# Designing a minibinder against a Chloroflexota peptidase A2 domain

The target is a peptidase A2 domain-containing protein from Chloroflexota.

Target sequence: MPNYDELKFPPAPVLELRISCPDSSPSSASVLALIDTGSDFSLAPERWLIEIGAPALRAASARGLWSDYRSVMLYLVDLHLDQGVLANIEVVGFSGDDPEDDQEMILGRNVLNKLIVLLDGPRLRSEVLQRRPLKF

Starting binder: QTVRLRFSAAEARRLFEEAAAKGPSRATTARQGGYRVYFWINKNGRPSVAVKYDDDDDDDDYYSYSAYFDDDDDGFYIDIRRLQ

This is the structural model for those sequences.
Amino acid sequence: MPNYDELKFPPAPVLELRISCPDSSPSSASVLALIDTGSDFSLAPERWLIEIGAPALRAASARGLWSDYRSVMLYLVDLHLDQGVLANIEVVGFSGDDPEDDQEMILGRNVLNKLIVLLDGPRLRSEVLQRRPLKF
Amino acid sequence: QTVRLRFSAAEARRLFEEAAAKGPSRATTARQGGYRVYFWINKNGRPSVAVKYDDDDDDDDYYSYSAYFDDDDDGFYIDIRRLQ
Repeated sequence: MPNYDELKFPPAPVLELRISCPDSSPSSASVLALIDTGSDFSLAPERWLIEIGAPALRAASARGLWSDYRSVMLYLVDLHLDQGVLANIEVVGFSGDDPEDDQEMILGRNVLNKLIVLLDGPRLRSEVLQRRPLKF
Repeated sequence: QTVRLRFSAAEARRLFEEAAAKGPSRATTARQGGYRVYFWINKNGRPSVAVKYDDDDDDDDYYSYSAYFDDDDDGFYIDIRRLQ
């Protein structure tokens, strides 16, 4: 199964995961999360966070692409990956896109720094490893 | 290793009441024993907590925890097991 999202140009690396409230059963539906090493934070559509009832922790300031700061809401979730659960992850609620509502979650460094991630660009595959490969 | 955090029952009730005043799924934060502890009332009206170790690097992969009031000593306890 390909792990890059080929609907983007160029194709973008994604991971499949589920989100839940802290210490709760995972949701029934998987989501795609963009792998973004350039982001300090992880983001999800705020609609998803509200629907699952994730606790809102506090407002914070986030820097946009135009170097402006804006107020965002931080939520606490568990992330369910094939290899296990990352508990109590802070995620920024994102909104402001068109009404089609097909945005992906973005995994930033607060999550990626907990993972060993293989990006195989020529094969358009991304994978979370349980252990470092013997040969790098 | 397991860790037990303790709040007095009165303090825990006050934190839950503060969270309830904010509305469902909005947390109030306290600190205890090197942990941040979040208190909120979920969308079903039930008290809920979560814990996060306060070293700020989004630390361990998983915690298992349970929380309860103990009528015998007027305490609210959170038992935490760190899982790798």

Nothing here was measured: every structure and every effect on binding is a computed prediction.

## The Lys43 loop and the central strands

Is predicted binding worse or better with K43R+V51L?

Result: Far worse. In the starting binder, loop residue Lys43 hydrogen-bonds to the backbone of target Glu51, and strand residue Val51 uses its backbone to bond to target Asn88. Both mutations are conservative, yet no reliable complex emerges.

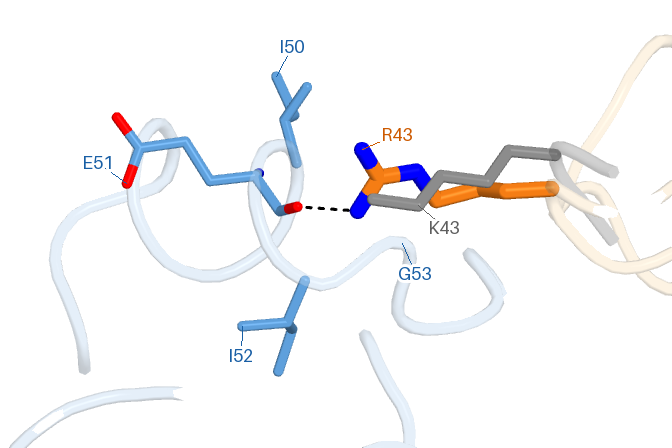
K43R near target Ile50 to Gly53, with the old side chain gray, the new one orange and target residues blue. Each close-up shows one of several predicted models, with close polar atoms joined by dashes; the text follows the consensus of the predictions, so the two can differ.

Is W40Y+K43H predicted to strengthen or weaken binding?

Result: To weaken it greatly, leaving no dependable pose. The binder's Trp40 lies against target Pro22 and Pro55, and aromatic rings stack well on prolines. Tyrosine offers less surface and histidine lacks lysine's reach, so either could be responsible.

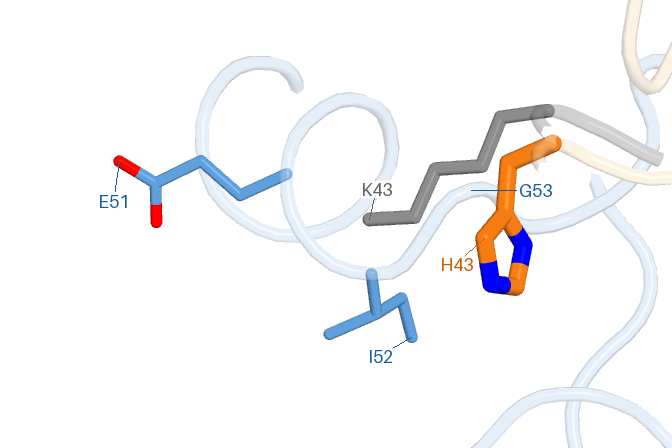
K43H, laid onto the earlier pose, beside target Glu51, Ile52 and Gly53.

How does R26L+K43A change modelled binding?

Result: It erodes binding severely, and the binder cannot be placed with confidence. Its loop residue Arg26 only grazed target Ala56 and Met73. Alanine cannot make Lys43's side-chain hydrogen bond, which makes that mutation the likelier cause.

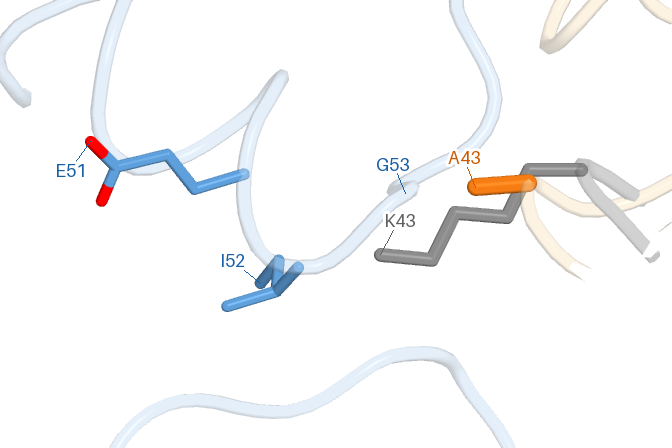
K43A beside target Glu51, Ile52 and Gly53.

What does A27V+A50L do to the predicted bound state?

Result: It is strongly destabilised, with no trustworthy pose. The binder's Ala27 pairs backbones with target Ala56 and touches target Leu57, while its Ala50 rests on target Pro22. Branched side chains may crowd these close contacts.

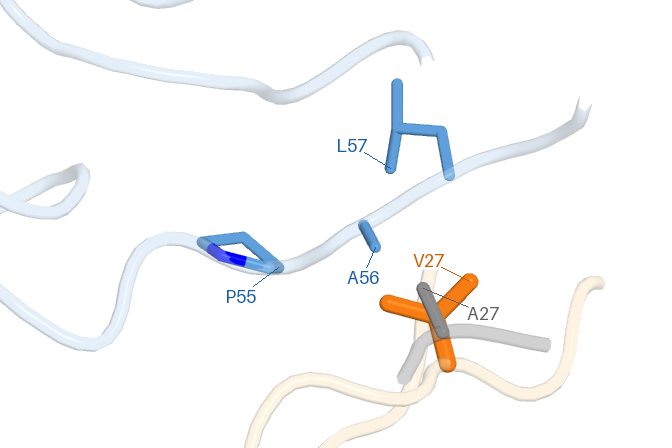
A27V next to target Pro55, Ala56 and Leu57.

## The acidic loop and nearby strands

Is modelled binding worse or better with D57E+Y63M?

Result: Neither; it is about the same. In the binder, Glu57 loses aspartate's faint contact with target Lys114, and Met63 skims target Ala87 and Asn88 as tyrosine did. Binder Tyr65 gains a hydrogen bond to that asparagine, without evident benefit.

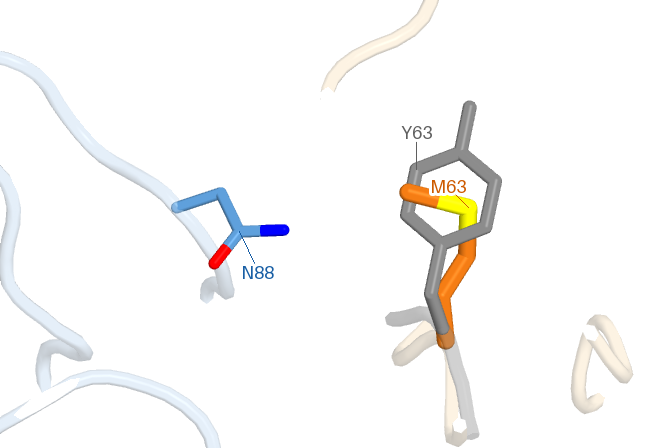
Y63M beside target Asn88.

Should D58E+D61V strengthen or weaken binding?

Result: Neither; predicted binding hardly moves. Binder position 58 loses its backbone hydrogen bond to target Lys114. Meanwhile Val61 settles against target Leu86, and binder Lys52 against target Glu90, perhaps offsetting the loss.

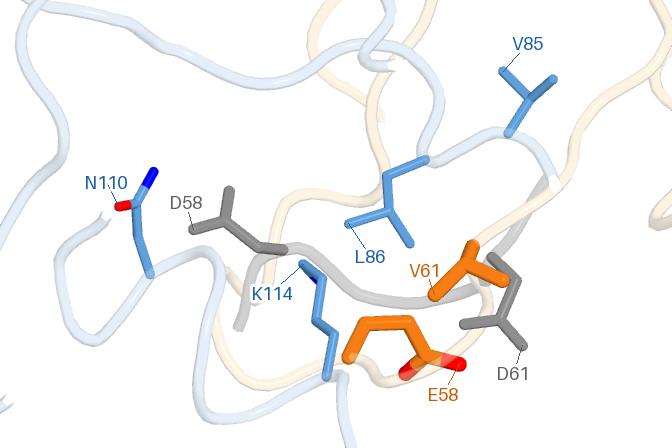
D61V and D58E with target Val85, Leu86, Asn110 and Lys114.

How does Y38L+K43G change predicted binding?

Result: It erodes binding sharply, and no credible complex forms. The binder's Tyr38 covers target Leu57 and Leu76, a hydrophobic patch that leucine may fill less well. Glycine also removes Lys43's side chain, so the causes cannot be separated.

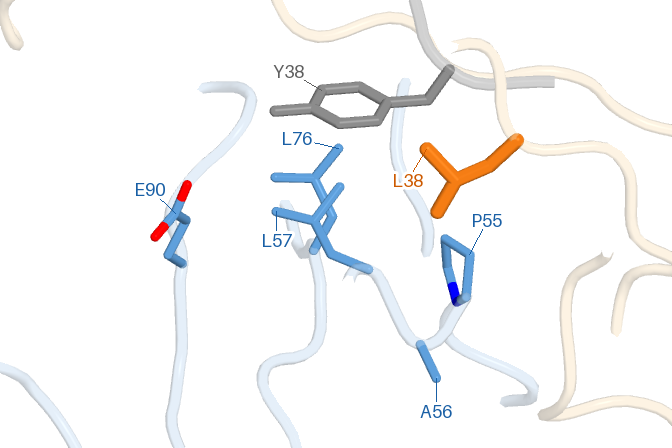
Y38L among target Pro55, Ala56, Leu57, Leu76 and Glu90.

What is the impact of D61S+Y62H on the modelled bound state?

Result: It is essentially unaltered. The binder's Ser61 brushes target Ala87 as aspartate did, and His62 takes over tyrosine's contact with target Val85. The starting binder remains the best design so far.

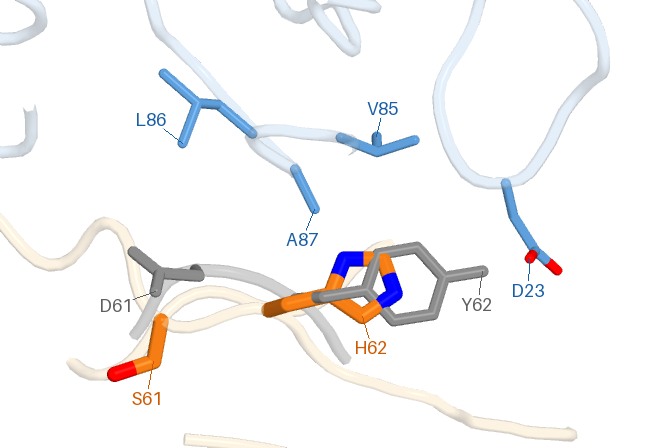
Y62H and D61S near target Asp23, Val85, Leu86 and Ala87.

Is predicted binding worse or better with R26V+Y62V?

Result: Better, and this becomes the best design so far. The binder's Val26 keeps only a light touch on target Ala56, Val62 makes less contact with target Val85 than tyrosine did, and Lys52 now leans on target Glu90. These contacts explain little, though valine's preference for extended backbones may help.

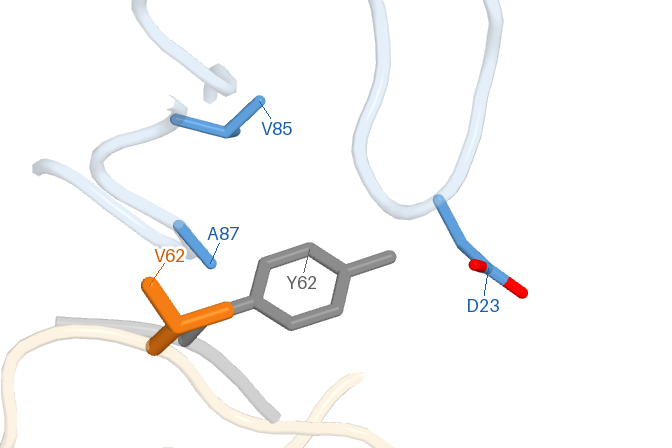
Y62V near target Asp23, Val85 and Ala87.

## Around the target's Gly53 and Asn88

Is S25D+R36Q expected to strengthen or weaken binding?

Result: To weaken it. The binder's Asp25 still pairs backbones with target Ala56 but loses serine's hydrogen bond to the backbone of target Gly53, plausibly because a carboxylate cannot donate one. Gln36 gives up arginine's salt bridge to target Glu90. Binder Lys43 switches from target Glu51 to Ile50, and binder Lys52 loses its bond to target Asn88.

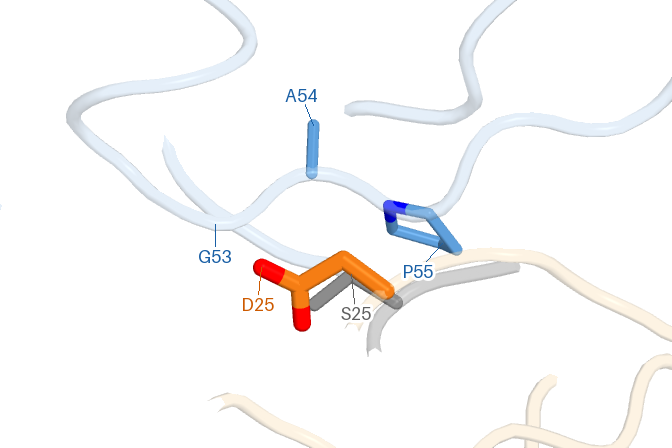
S25D beside target Gly53, Ala54 and Pro55.

How does S25M+V51Y change computed binding?

Result: It erodes binding badly. The binder's Met25 touches target Gly53 without serine's hydrogen bond. Tyr51 retains the backbone bond to target Asn88, but neighbouring binder Lys52 loses its own. The same two bonds went missing in the previous trial, suggesting that they matter.

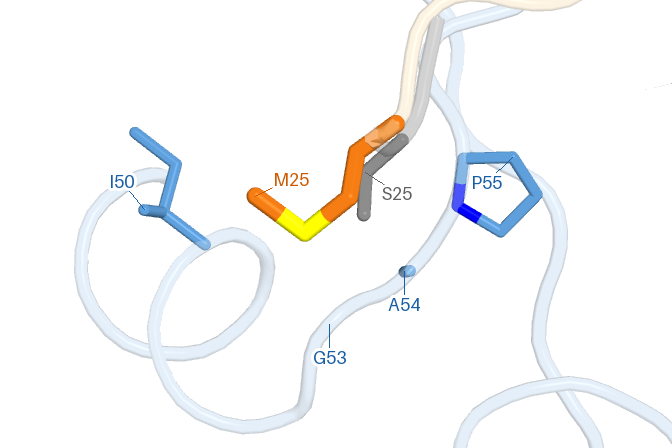
S25M with target Ile50, Gly53, Ala54 and Pro55.

What does W40I+K52R do to the predicted bound state?

Result: It is heavily destabilised, with no convincing pose. Isoleucine removes the binder's broad ring from the target's two prolines. Arginine keeps the charge of binder Lys52 but may fit differently against target Asn88 and Glu90.

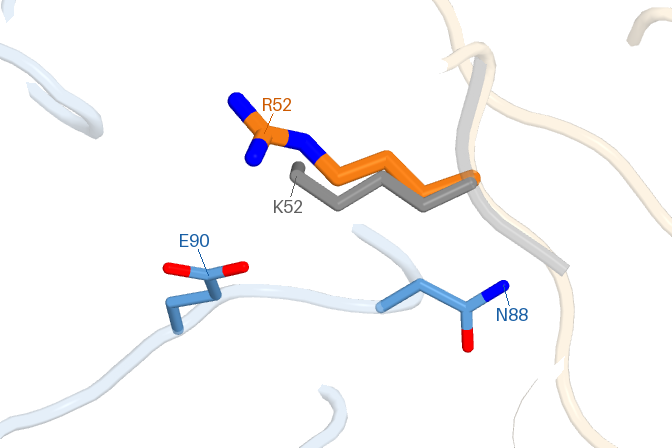
K52R, laid onto the earlier pose, near target Asn88 and Glu90.

Is modelled binding worse or better with V26P+D59T?

Result: Far worse. The binder's Pro26 and Thr59 touch the target only lightly, like their predecessors. However, binder Ser25 shifts its hydrogen bond from target Gly53 to Ala54, and binder Ala27 leaves target Leu57. Proline may be distorting the loop between those two binder residues.

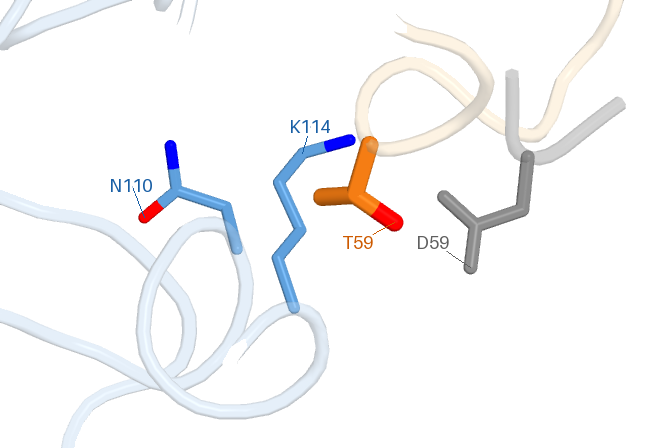
D59T near target Asn110 and Lys114, with the old binder laid onto the new pose.

## Beside the target's prolines

Is K43P+A50Y predicted to strengthen or weaken binding?

Result: To weaken it. The binder's Pro43 loses the bond to target Glu51, and the pose shifts. Tyr50 leaves target Pro22 for Leu57, Leu76, Asn88 and Glu90, hydrogen-bonding to the last. Binder Trp40 comes off target Pro22, and binder Tyr38 off target Leu76, so the new contacts seem to displace useful ones.

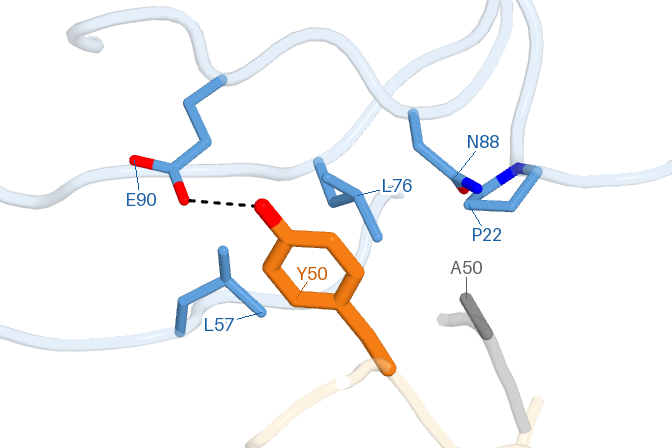
A50Y with target Pro22, Leu57, Leu76, Asn88 and Glu90.

How does S25P+A50V change predicted binding?

Result: It erodes binding drastically, leaving the pose unresolved. Proline strips binder position 25 of both its hydroxyl and its backbone NH, while Val50 adds bulk beside target Pro22.

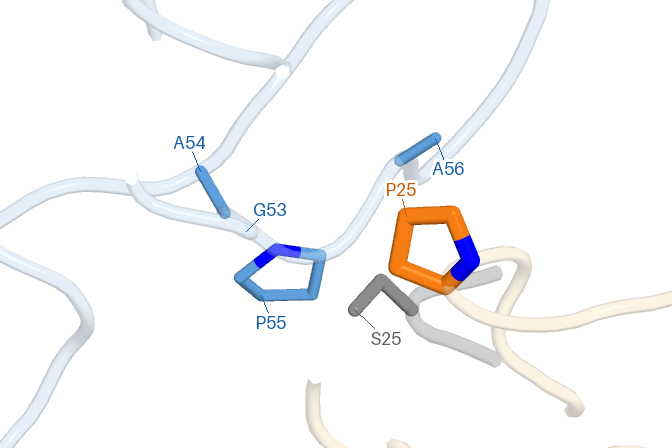
S25P alongside target Gly53, Ala54, Pro55 and Ala56.

How does the modelled bound state respond to S25G+A50S?

Result: It is greatly destabilised, again without a reliable pose. Gly25 has no hydroxyl for target Gly53 and may loosen the binder's loop. Ser50 is small but polar, so size alone is unlikely to explain the results at that position.

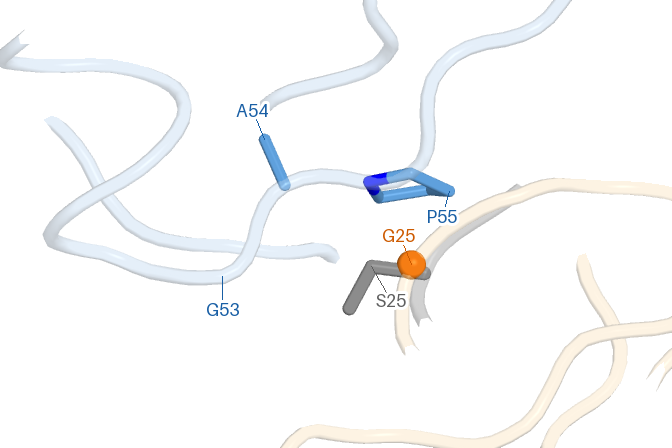
S25G alongside target Gly53, Ala54 and Pro55.

## From the target's Asn88 to Lys114

Is predicted binding worse or better with V51P+G75A?

Result: Better, and both mutations are carried forward. The binder's Pro51 keeps the backbone bond to target Asn88, presumably through its carbonyl, and position 75 has no steady target contact before or after. The contacts do not explain the gain; a stiffer binder backbone might.

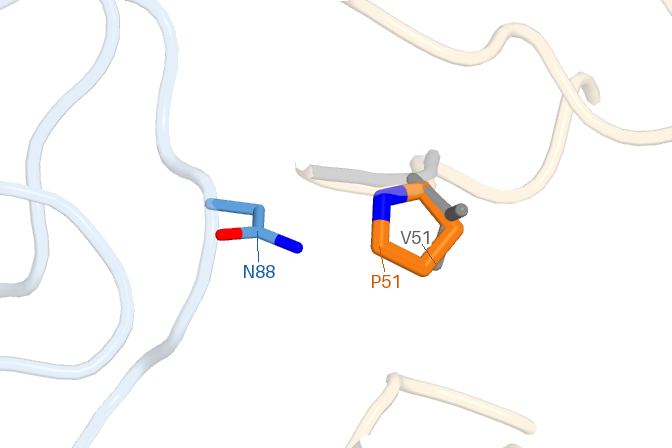
V51P beside target Asn88.

Should R36H+D61G strengthen or weaken binding?

Result: It is predicted to strengthen it, giving a new best design so far. The binder's His36 gives up the salt bridge to target Glu90 but escapes the like charge of target Arg58. Gly61 trades the salt bridge that Asp61 had by now formed with target Lys114 for a backbone pairing with target Ala87.

Binder Tyr38 loses a hydrogen bond to target Glu90, but binder Asp59 gains one to target Lys114, and binder Tyr63 lies against target Ala87 and Asn88, bonding to the latter. Glycine may let this stretch approach more closely.

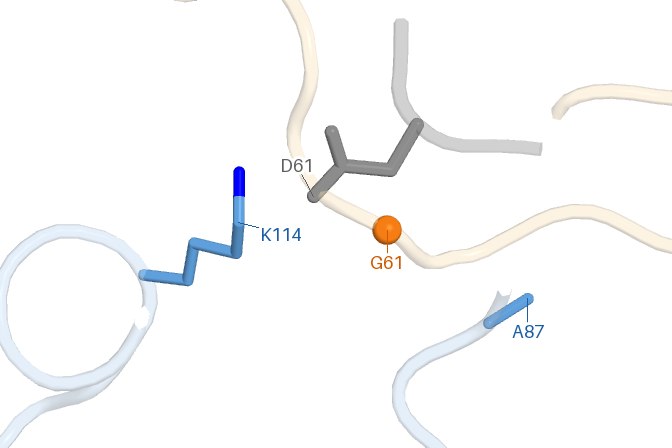
D61G with target Ala87 and Lys114.

How does W40V+D56W change computed binding?

Result: It erodes binding severely, and no dependable complex remains. The binder's Asp56 only grazed target Lys114, so the likelier cause is valine's failure to cover the prolines as Trp40 did.

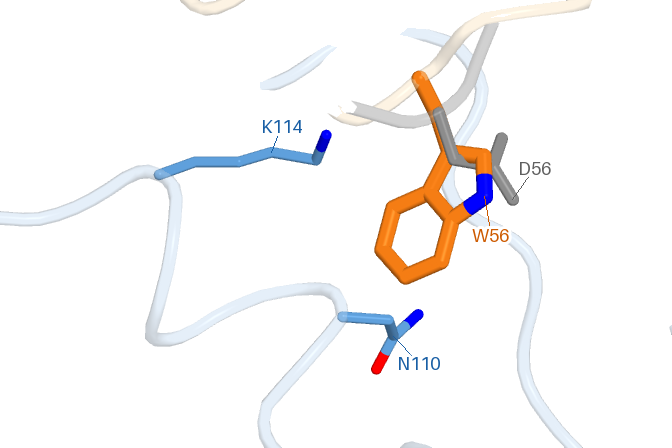
D56W, laid onto the earlier pose, near target Asn110 and Lys114.

## What the target wants

The best design overall carries R26V, R36H, V51P, D61G, Y62V and G75A. It has a confidently modelled interface and is predicted to bind far better than the start.

Final binder: QTVRLRFSAAEARRLFEEAAAKGPSVATTARQGGYHVYFWINKNGRPSVAPKYDDDDDDDGVYSYSAYFDDDDDAFYIDIRRLQ

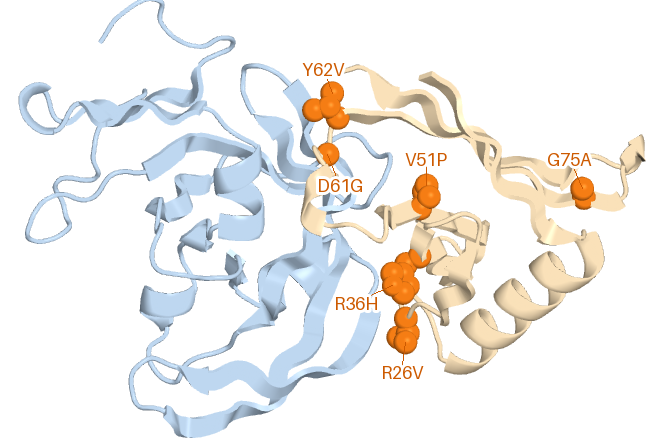
The final complex, target pale blue and binder pale orange, with side chains that differ from the start as orange spheres.

Because mutations came in pairs, single-residue lessons are inferences. The predictions favor aromatic rings over the target's nonpolar surface: binder Trp40 on Pro22 and Pro55, and binder Tyr38 on Leu57 and Leu76. Beside these they favor small, nonpolar alanines at binder positions 27 and 50.

They also favor hydrogen bonds to the target's backbone: binder Ser25 to Gly53, Lys43 to Glu51 and Lys52 to Asn88, with backbone pairing from binder Ser25 and Ala27 to Ala56 and from binder Gly61 to Ala87. The binder's Pro51, Tyr63 and Tyr65 add bonds to target Asn88.

The salt bridges at binder positions 36 and 61 appear dispensable, and position 62 needs no ring. The predictions argue against replacing Ser25, Trp40, Lys43 or Ala50, since every variant that did so fared worse, and against proline at binder positions 25 and 26.